# Shaping a minibinder against a Holliday junction resolvase

A lone tryptophan sits in a loop of the binding site on our target, a Holliday junction resolvase from Caudoviricetes. All structures and changes in binding described here come from computation rather than experiment.

Target sequence, possibly a single domain: MFLICLDPSLNSYGYAIFDIRNKPKLLNYGHINNNHFETKDEGKKLIHLEMFLSTLRQNYFPHKVVKEEWVNQAGLSGYKLALVHGITNKVFAFSEVEELNNKSFKKDFTGNGSASKEDVENEVKKYSKRIWHKNKELNFLTDDASDSVGIGIHWLVQNEYLPKL

Starting minibinder: INVISLANPRNDRFAVNLIIALGRFHGLTIEIREGESPEEFLKRASKIIKKKDPKEEIGIEIVKD

This is the structural model for those sequences.
Amino acid sequence: MFLICLDPSLNSYGYAIFDIRNKPKLLNYGHINNNHFETKDEGKKLIHLEMFLSTLRQNYFPHKVVKEEWVNQAGLSGYKLALVHGITNKVFAFSEVEELNNKSFKKDFTGNGSASKEDVENEVKKYSKRIWHKNKELNFLTDDASDSVGIGIHWLVQNEYLPKL
Amino acid sequence: INVISLANPRNDRFAVNLIIALGRFHGLTIEIREGESPEEFLKRASKIIKKKDPKEEIGIEIVKD
Repeated sequence: MFLICLDPSLNSYGYAIFDIRNKPKLLNYGHINNNHFETKDEGKKLIHLEMFLSTLRQNYFPHKVVKEEWVNQAGLSGYKLALVHGITNKVFAFSEVEELNNKSFKKDFTGNGSASKEDVENEVKKYSKRIWHKNKELNFLTDDASDSVGIGIHWLVQNEYLPKL
Repeated sequence: INVISLANPRNDRFAVNLIIALGRFHGLTIEIREGESPEEFLKRASKIIKKKDPKEEIGIEIVKD
């Protein structure tokens, strides 16, 4: 079984993939960057994300999905976030999906409900030897994937695949 | 440019399958060759896409670990 971890975003959609059949191992992580499309090209961003998510679903089976919970926001940002979560829910409509509240995740994972992306990244790096590489820390070119890996580690700790810390 | 950032994609069929799907959607048929590794495919596909994607709507970036 695979664990697909998602941090939905229109312009920088984070993901991480764990193999959890035995001792959990991080297989792949990254993000999809849509910043080169203009704001008016939302349809191109959305179809690109849908193809990405559909390819994830097809390549990692059987799987469970864990993702950041959508929380209603006012204005244009809330609208764009709703579109991204709508496509995510559509693609994984037949999958087992668990949502994590952002504040609860940050509080439980880092000890701070208002943790920065750097705080989450630092916590994630503590697990490098257990899930990634004996001699190398996880490397994030940007912080766009660190939350997705953090969501996965948090879920693994809650479900007793990993010890805390 | 649309940049796909993938950590450690060398042995991962996900990156190959994503590029085939994106290429096909944009009217490009790019197929993996017999005996070609995922890494070799991604390098070759990147060159083809750069040449044929005048609006830079498809981009490939392999993030080294």

Each candidate is made from, and compared with, the best design so far, called the parent. Residues belong to the binder unless marked as the target's.

## F14L+L18I+L22M

In the first helix, Phe14 nestles among target Tyr15, Phe52, Thr55, Leu56, Asn59 and Tyr60. Leu18 meets target Phe52 and Thr55, and Leu22 target His48 and Met51. Would these replacements be a step backward?

Prediction: No, more like standing still, so the parent stays. Leu14 retains only target Tyr15, Leu56 and Tyr60, while Ile18 and Met22 keep the old partners. Staying hydrophobic may be enough here.

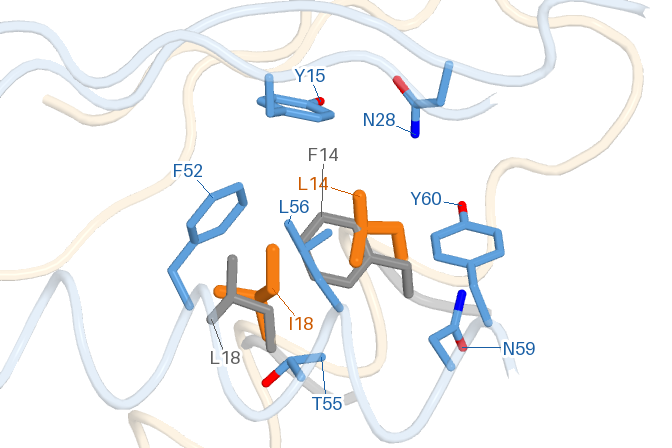
F14L and L18I near target Phe52, Thr55 and Tyr60, with old side chains gray, new ones orange and target residues blue. Throughout, dashed lines are the polar contacts of just the one model drawn; some don't hold up in repeat predictions, and the text doesn't count them.

## S5F

Ser5, in the first strand, pairs backbones with target His31. Would you keep this variant or drop it?

Prediction: Either way; binding doesn't shift, and the parent stands. Phe5 loses the pairing and only grazes target Tyr15 and Tyr29, so its ring apparently adds little.

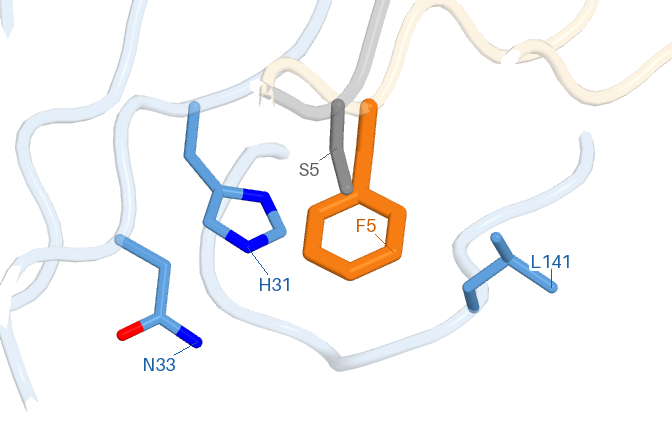
S5F near target His31, Asn33 and Leu141.

## L6V+R24K+V63I

Strand residue Leu6 brushes target Tyr15, Asn28 and Tyr29, helical Arg24 has no lasting contact, and Val63, in the second strand, rests on target Leu141. What happens to binding?

Prediction: It improves, making this the parent. Val6 remains a light contact, and Lys24 and Ile63 have no stable partners. Ile1 gains target Ile32 and His48, but other packing disappears, leaving the improvement unexplained.

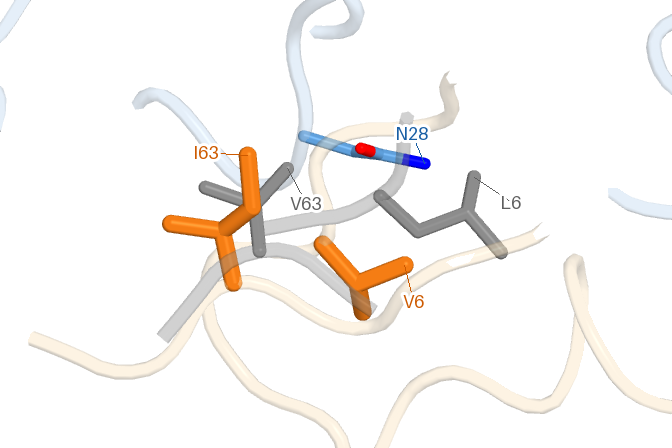
L6V and V63I with target Asn28, the old binder overlaid on the new pose.

## V3T+R13L+L22I

Loop residue Val3 grazes target His31 and Ile32. On the helix, Arg13 skims target Asn59 and Leu22 meets target Met51. Is this a step backward?

Prediction: Yes, binding worsens. All three new side chains touch only lightly. The binder shifts, pulling Phe14 off target Phe52 and Ile1 off its partners, which may explain the decline.

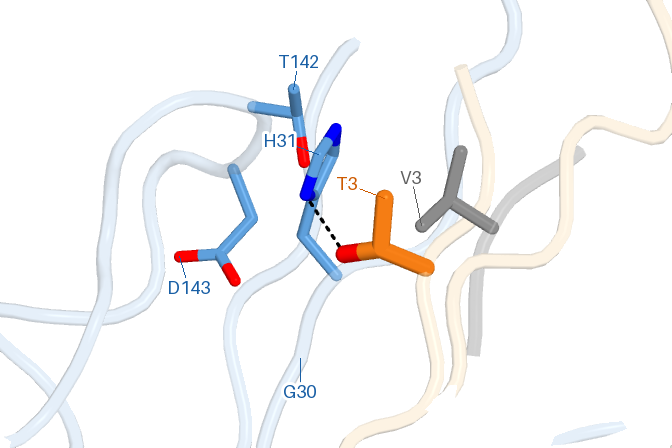
V3T near target Gly30, His31 and Asp143.

## A7R+L18W+F25W

Strand residue Ala7 brushes target Leu27, Asn28 and Trp132. Along the helix, Leu18 meets target Phe52 and Thr55, and Phe25 target Ile47. Keep or drop?

Prediction: Either way; binding holds level, and the parent remains. Arg7 hydrogen-bonds to the target backbone at Leu27, Ile131 and Trp132, and both new tryptophans pack more widely. However, the binder moves and Ile1 and Leu22 lose packing, perhaps cancelling the gains.

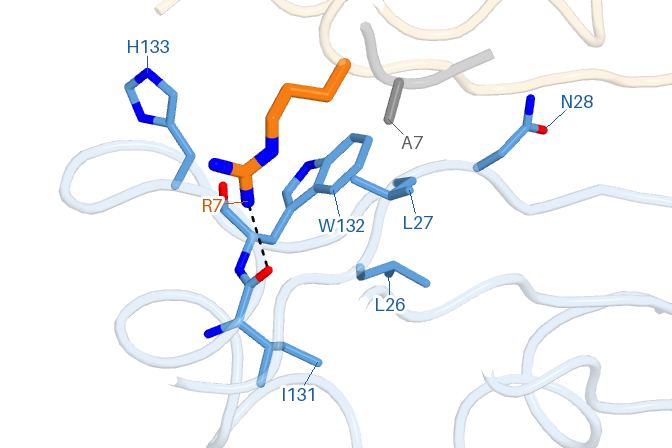
A7R near target Leu27, Ile131 and Trp132.

## I1V+I4L+A21L

Terminal Ile1 lies against target Ile32 and His48, strand residue Ile4 skims target Tyr15 and His31, and helical Ala21 meets target Met51. How does binding respond?

Prediction: It is roughly unchanged, so nothing carries forward. Val1 loses the packing, Leu4 stays peripheral and Leu21 keeps target Met51. The packing of Ile1 therefore seems dispensable.

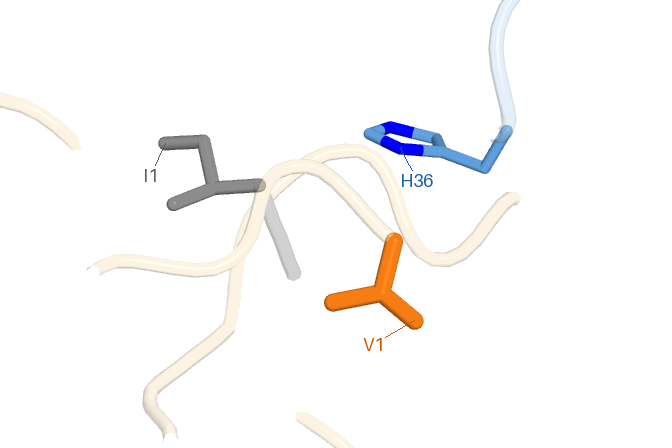
I1V near target His36, the old binder overlaid on the new pose.

## V3I+F14Y+L22R

Val3 grazes target His31 and Ile32, Phe14 fills the pocket around target Leu56, and Leu22 rests on target Met51. Would this set the binder back?

Prediction: Yes, badly, and no reliable pose emerges. A hydroxyl or a charge could be costly against these largely nonpolar surfaces, but no single replacement can be blamed.

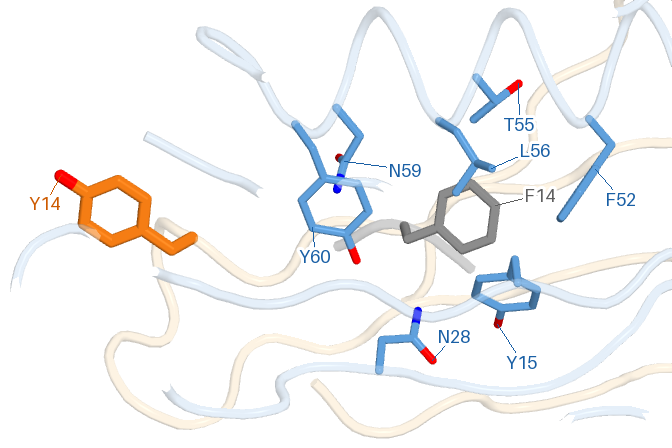
F14Y near target Phe52, Leu56 and Tyr60, the variant overlaid on the parent's pose.

## E57H

Loop residue Glu57 leans on target His36. Would you keep a histidine here?

Prediction: Either way; binding doesn't move, and Glu57 stays. His57 makes the same contact, suggesting that the negative charge is unnecessary.

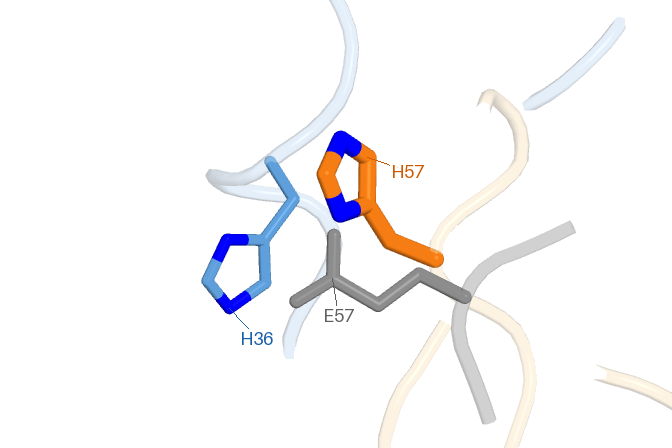
E57H beside target His36.

## N2Y+D12K+E56Y

Loop residues Asn2 and Glu56 respectively touch target Asn33 and hydrogen-bond to target His48. Helical Asp12 hydrogen-bonds to target Tyr60. What happens to binding?

Prediction: It gets much weaker, with no trustworthy pose. Reversing the charge of Asp12 could be responsible, but so could either bulky ring.

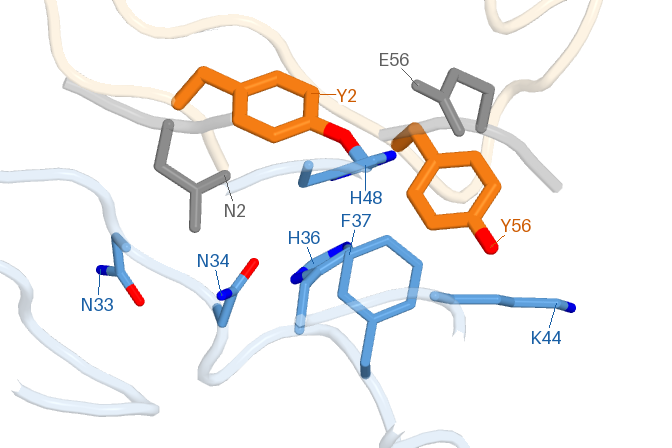
N2Y and E56Y near target Asn33, His36 and His48.

## I1V+V3A+E57Q

Ile1 meets target Ile32 and His48, Val3 brushes target His31 and Ile32, and Glu57 rests on target His36. Is changing these loop residues a step backward?

Prediction: Yes, binding worsens. Val1 gains a backbone hydrogen bond to target Asn33, but none of the three packs firmly. Their combined loss of packing may be the cost.

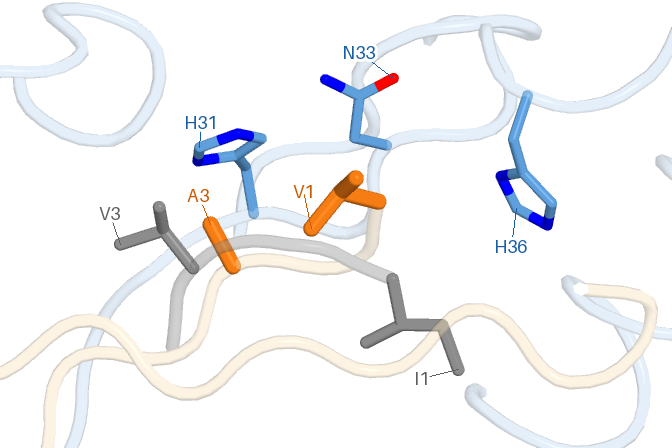
I1V and V3A near target His31, Asn33 and His36, the old binder overlaid on the new pose.

## R13L+F14L+E57N

Arg13 skims target Asn59, Phe14 occupies its pocket, and Glu57 meets target His36. Would you keep this candidate?

Prediction: Drop it; binding suffers. Asn57 hydrogen-bonds to target Lys44, but the binder shifts and Leu14 holds only target Thr55 and Leu56. F14L was tolerated earlier, whereas both R13L candidates decline, hinting that position 13 matters despite its faint contact.

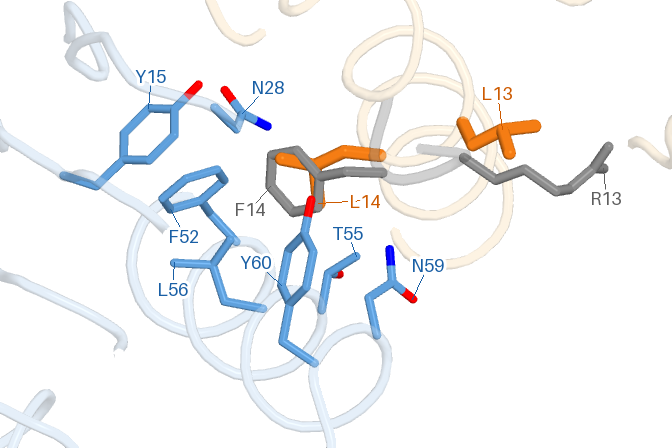
F14L and R13L near target Thr55, Leu56 and Asn59.

## D12T+F14M+F25Y

Along the helix, Asp12 hydrogen-bonds to target Tyr60, Phe14 sits beside that same ring, and Phe25 meets target Ile47. What do these replacements do to binding?

Prediction: It gets weaker, and the pose is uncertain. Disturbing both ends of the helix may loosen its fit, though the individual effects are unknown.

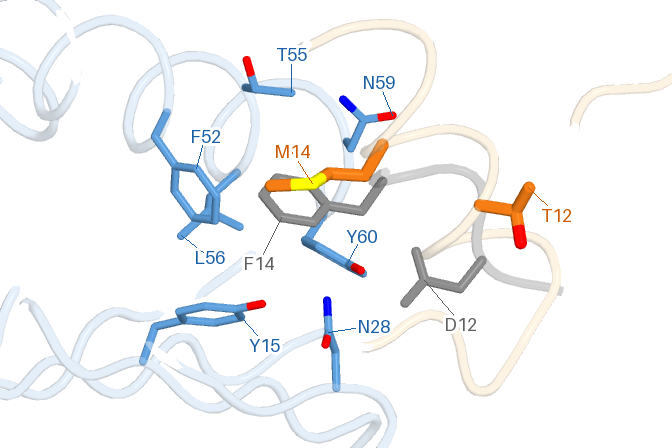
F14M and D12T near target Asn28, Leu56 and Tyr60.

## L18R

Leu18 presses against Phe52 and Thr55 of the target helix. Would arginine be a step backward?

Prediction: Yes, a large one, leaving no dependable pose. Isoleucine and tryptophan were both tolerated here, so the likely problem is burying a charge against a hydrophobic patch.

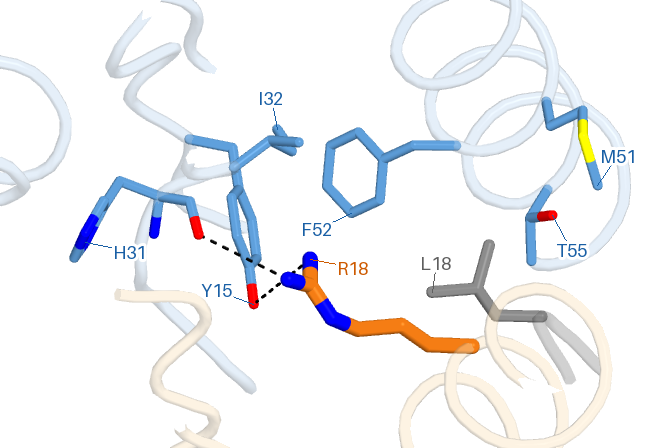
L18R near target Met51, Phe52 and Thr55.

## S5F+R13K+E56Y

In this parent, Ser5 grazes target Tyr15 and the strand from Asn28 to Gly30. Arg13 skims target Asn59, and Glu56 hydrogen-bonds to target His48. Keep or drop?

Prediction: Keep it; binding improves greatly, giving a new parent. Phe5 and Lys13 touch lightly, while Tyr56 retains the hydrogen bond and packs against target His36 and His48. Phe25 also gains target Phe37 and His48. This aromatic cluster plausibly helps, but E56Y is not isolated and also appeared in a much weaker candidate.

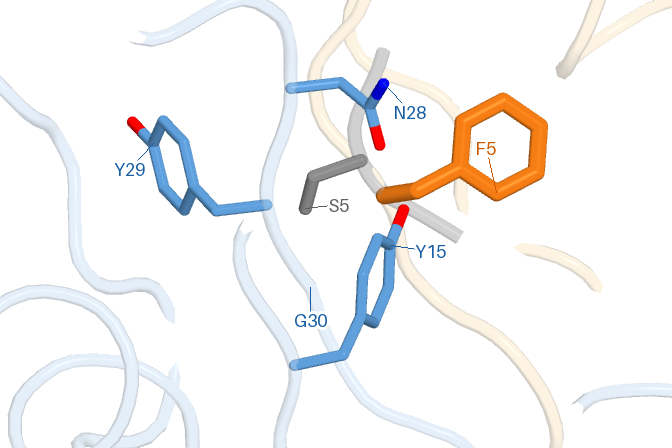
S5F near target Tyr15, Tyr29 and Gly30.

## I1M+K13F+A21I

Ile1 now brushes target His31 and Asn33, Lys13 skims target Asn59, and Ala21 rests on target Met51. What becomes of binding?

Prediction: It weakens sharply, with no credible pose. The cause is unresolved, though this is another decline involving a hydrophobic residue at position 13.

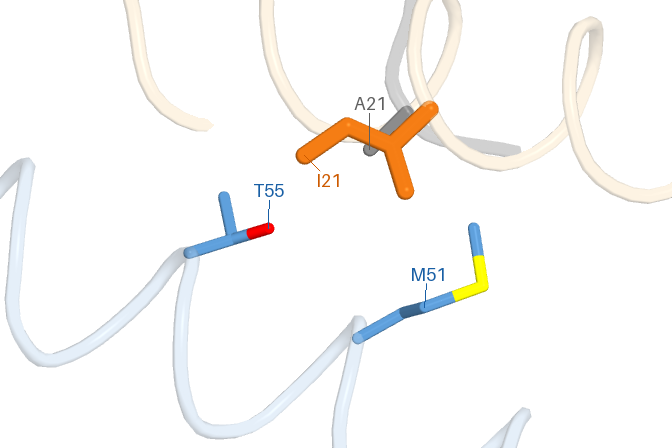
A21I near target Met51 and Thr55.

## N17D

Helical Asn17 lies against target Asn59 and hydrogen-bonds to it. Would aspartate set the binder back?

Prediction: No, it stands still, and Asn17 stays. Asp17 preserves the hydrogen bond, probably because it too can accept one. Asp12 loses its bonds to target Asn28 and Tyr60, while Asn11 picks up the latter.

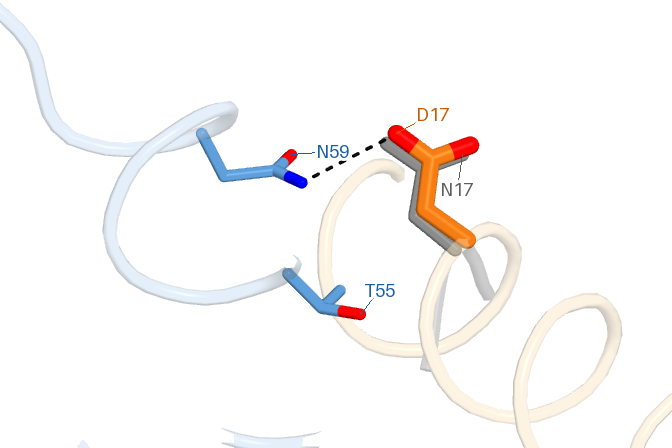
N17D near target Thr55 and Asn59.

## D12K+F25E+K55R

Asp12 hydrogen-bonds to target Asn28 and Tyr60, Phe25 sits against target Phe37, Ile47 and His48, and loop residue Lys55 grazes target His36. Would you keep this variant?

Prediction: Drop it; binding suffers severely. Lys12 finds no stable partner, Glu25 lies on hydrophobic target Ile47 and Met51, and Arg55 approaches the like-charged target Lys44. Any of these mismatches could contribute.

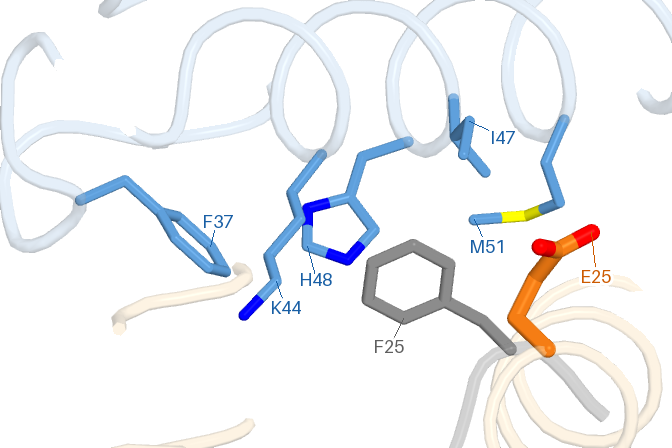
F25E near target Phe37, Ile47 and Met51.

## V3N

Val3, in the opening loop, now rests on target Ile32. What happens to binding with asparagine?

Prediction: It improves, and this becomes the parent. Asn3 pairs backbones with target Asn33, and its amide hydrogen-bonds to that backbone and to target His36. These bonds probably fasten the loop in a way that valine's side chain cannot.

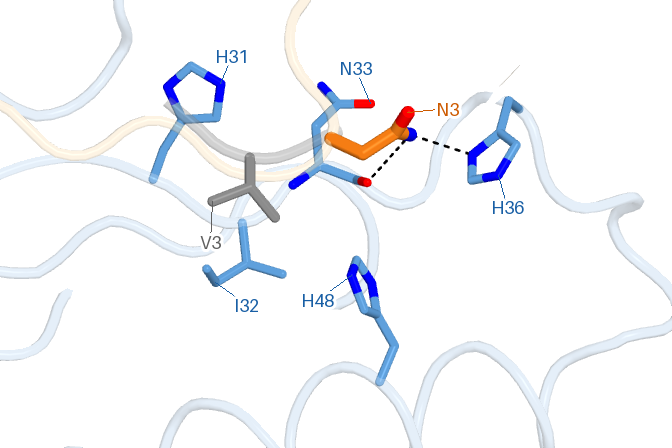
V3N near target Ile32, Asn33 and His36.

## N8T+P9I+D53S

Strand residue Asn8 brushes target Leu27 and Asn28, and the following loop's Pro9 rests on target Leu27 and Trp132. Asp53, in another loop, has no lasting contact. Is this a step backward?

Prediction: Yes, binding worsens greatly. The binder shifts, Ile9 leaves target Trp132, and Thr8 pairs with target His31 while Asn3 loses its backbone pairing. The strand seems to slip out of register, perhaps for want of the rigid proline.

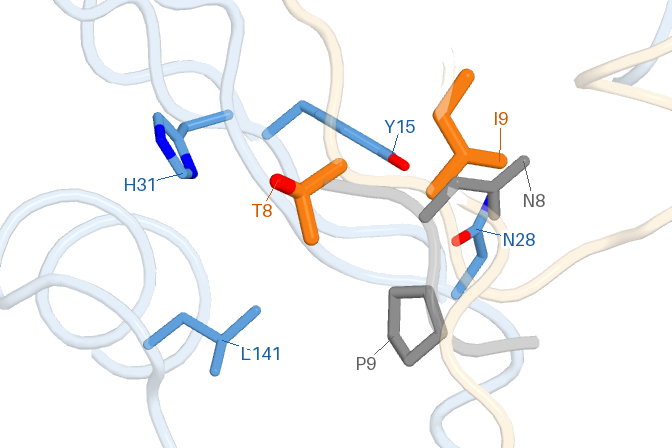
N8T and P9I near target Tyr15, Asn28 and His31, the old binder overlaid on the new pose.

## What this target wants

The best design carries V3N+S5F+L6V+R13K+R24K+E56Y+V63I. It is predicted to bind far better than the start, with a confidently modelled interface.

Final sequence: INNIFVANPRNDKFAVNLIIALGKFHGLTIEIREGESPEEFLKRASKIIKKKDPKYEIGIEIIKD

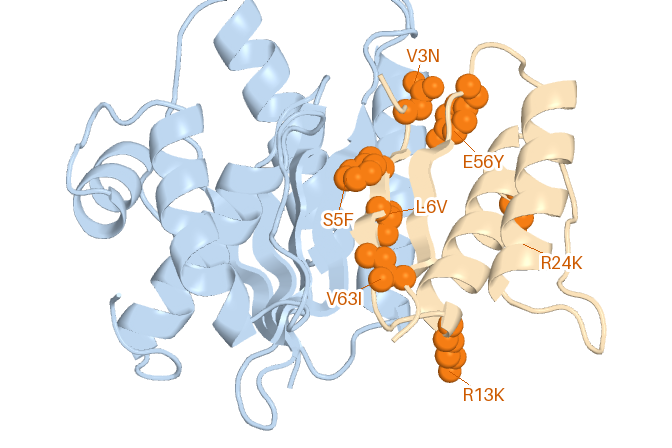
The final complex, with the target pale blue, the binder pale orange and side chains that differ from the start as orange spheres.

The predictions favor a binder strand paired with the target's, with Phe5 opposite target His31 and Ala7 opposite target Tyr29. At one end, Asn3 supplies an amide for target Asn33 and His36. At the other, Pro9 rests on target Trp132.

On the helix, they favor hydrophobic side chains: Phe14 in the pocket around target Leu56, Leu18 on target Phe52, Ala21 on target Met51, and Phe25 against target Phe37, Ile47 and His48. Nearby, Tyr56 offers target His48 both packing and a hydrogen bond. Position 17 suits a hydrogen-bonding partner for target Asn59.

The clearest thing to avoid is arginine at position 18. Less certain warnings, drawn from combined replacements, concern charges at 22 or 25, hydrophobic residues at 13, replacing Asp12, and disturbing Asn8 and Pro9.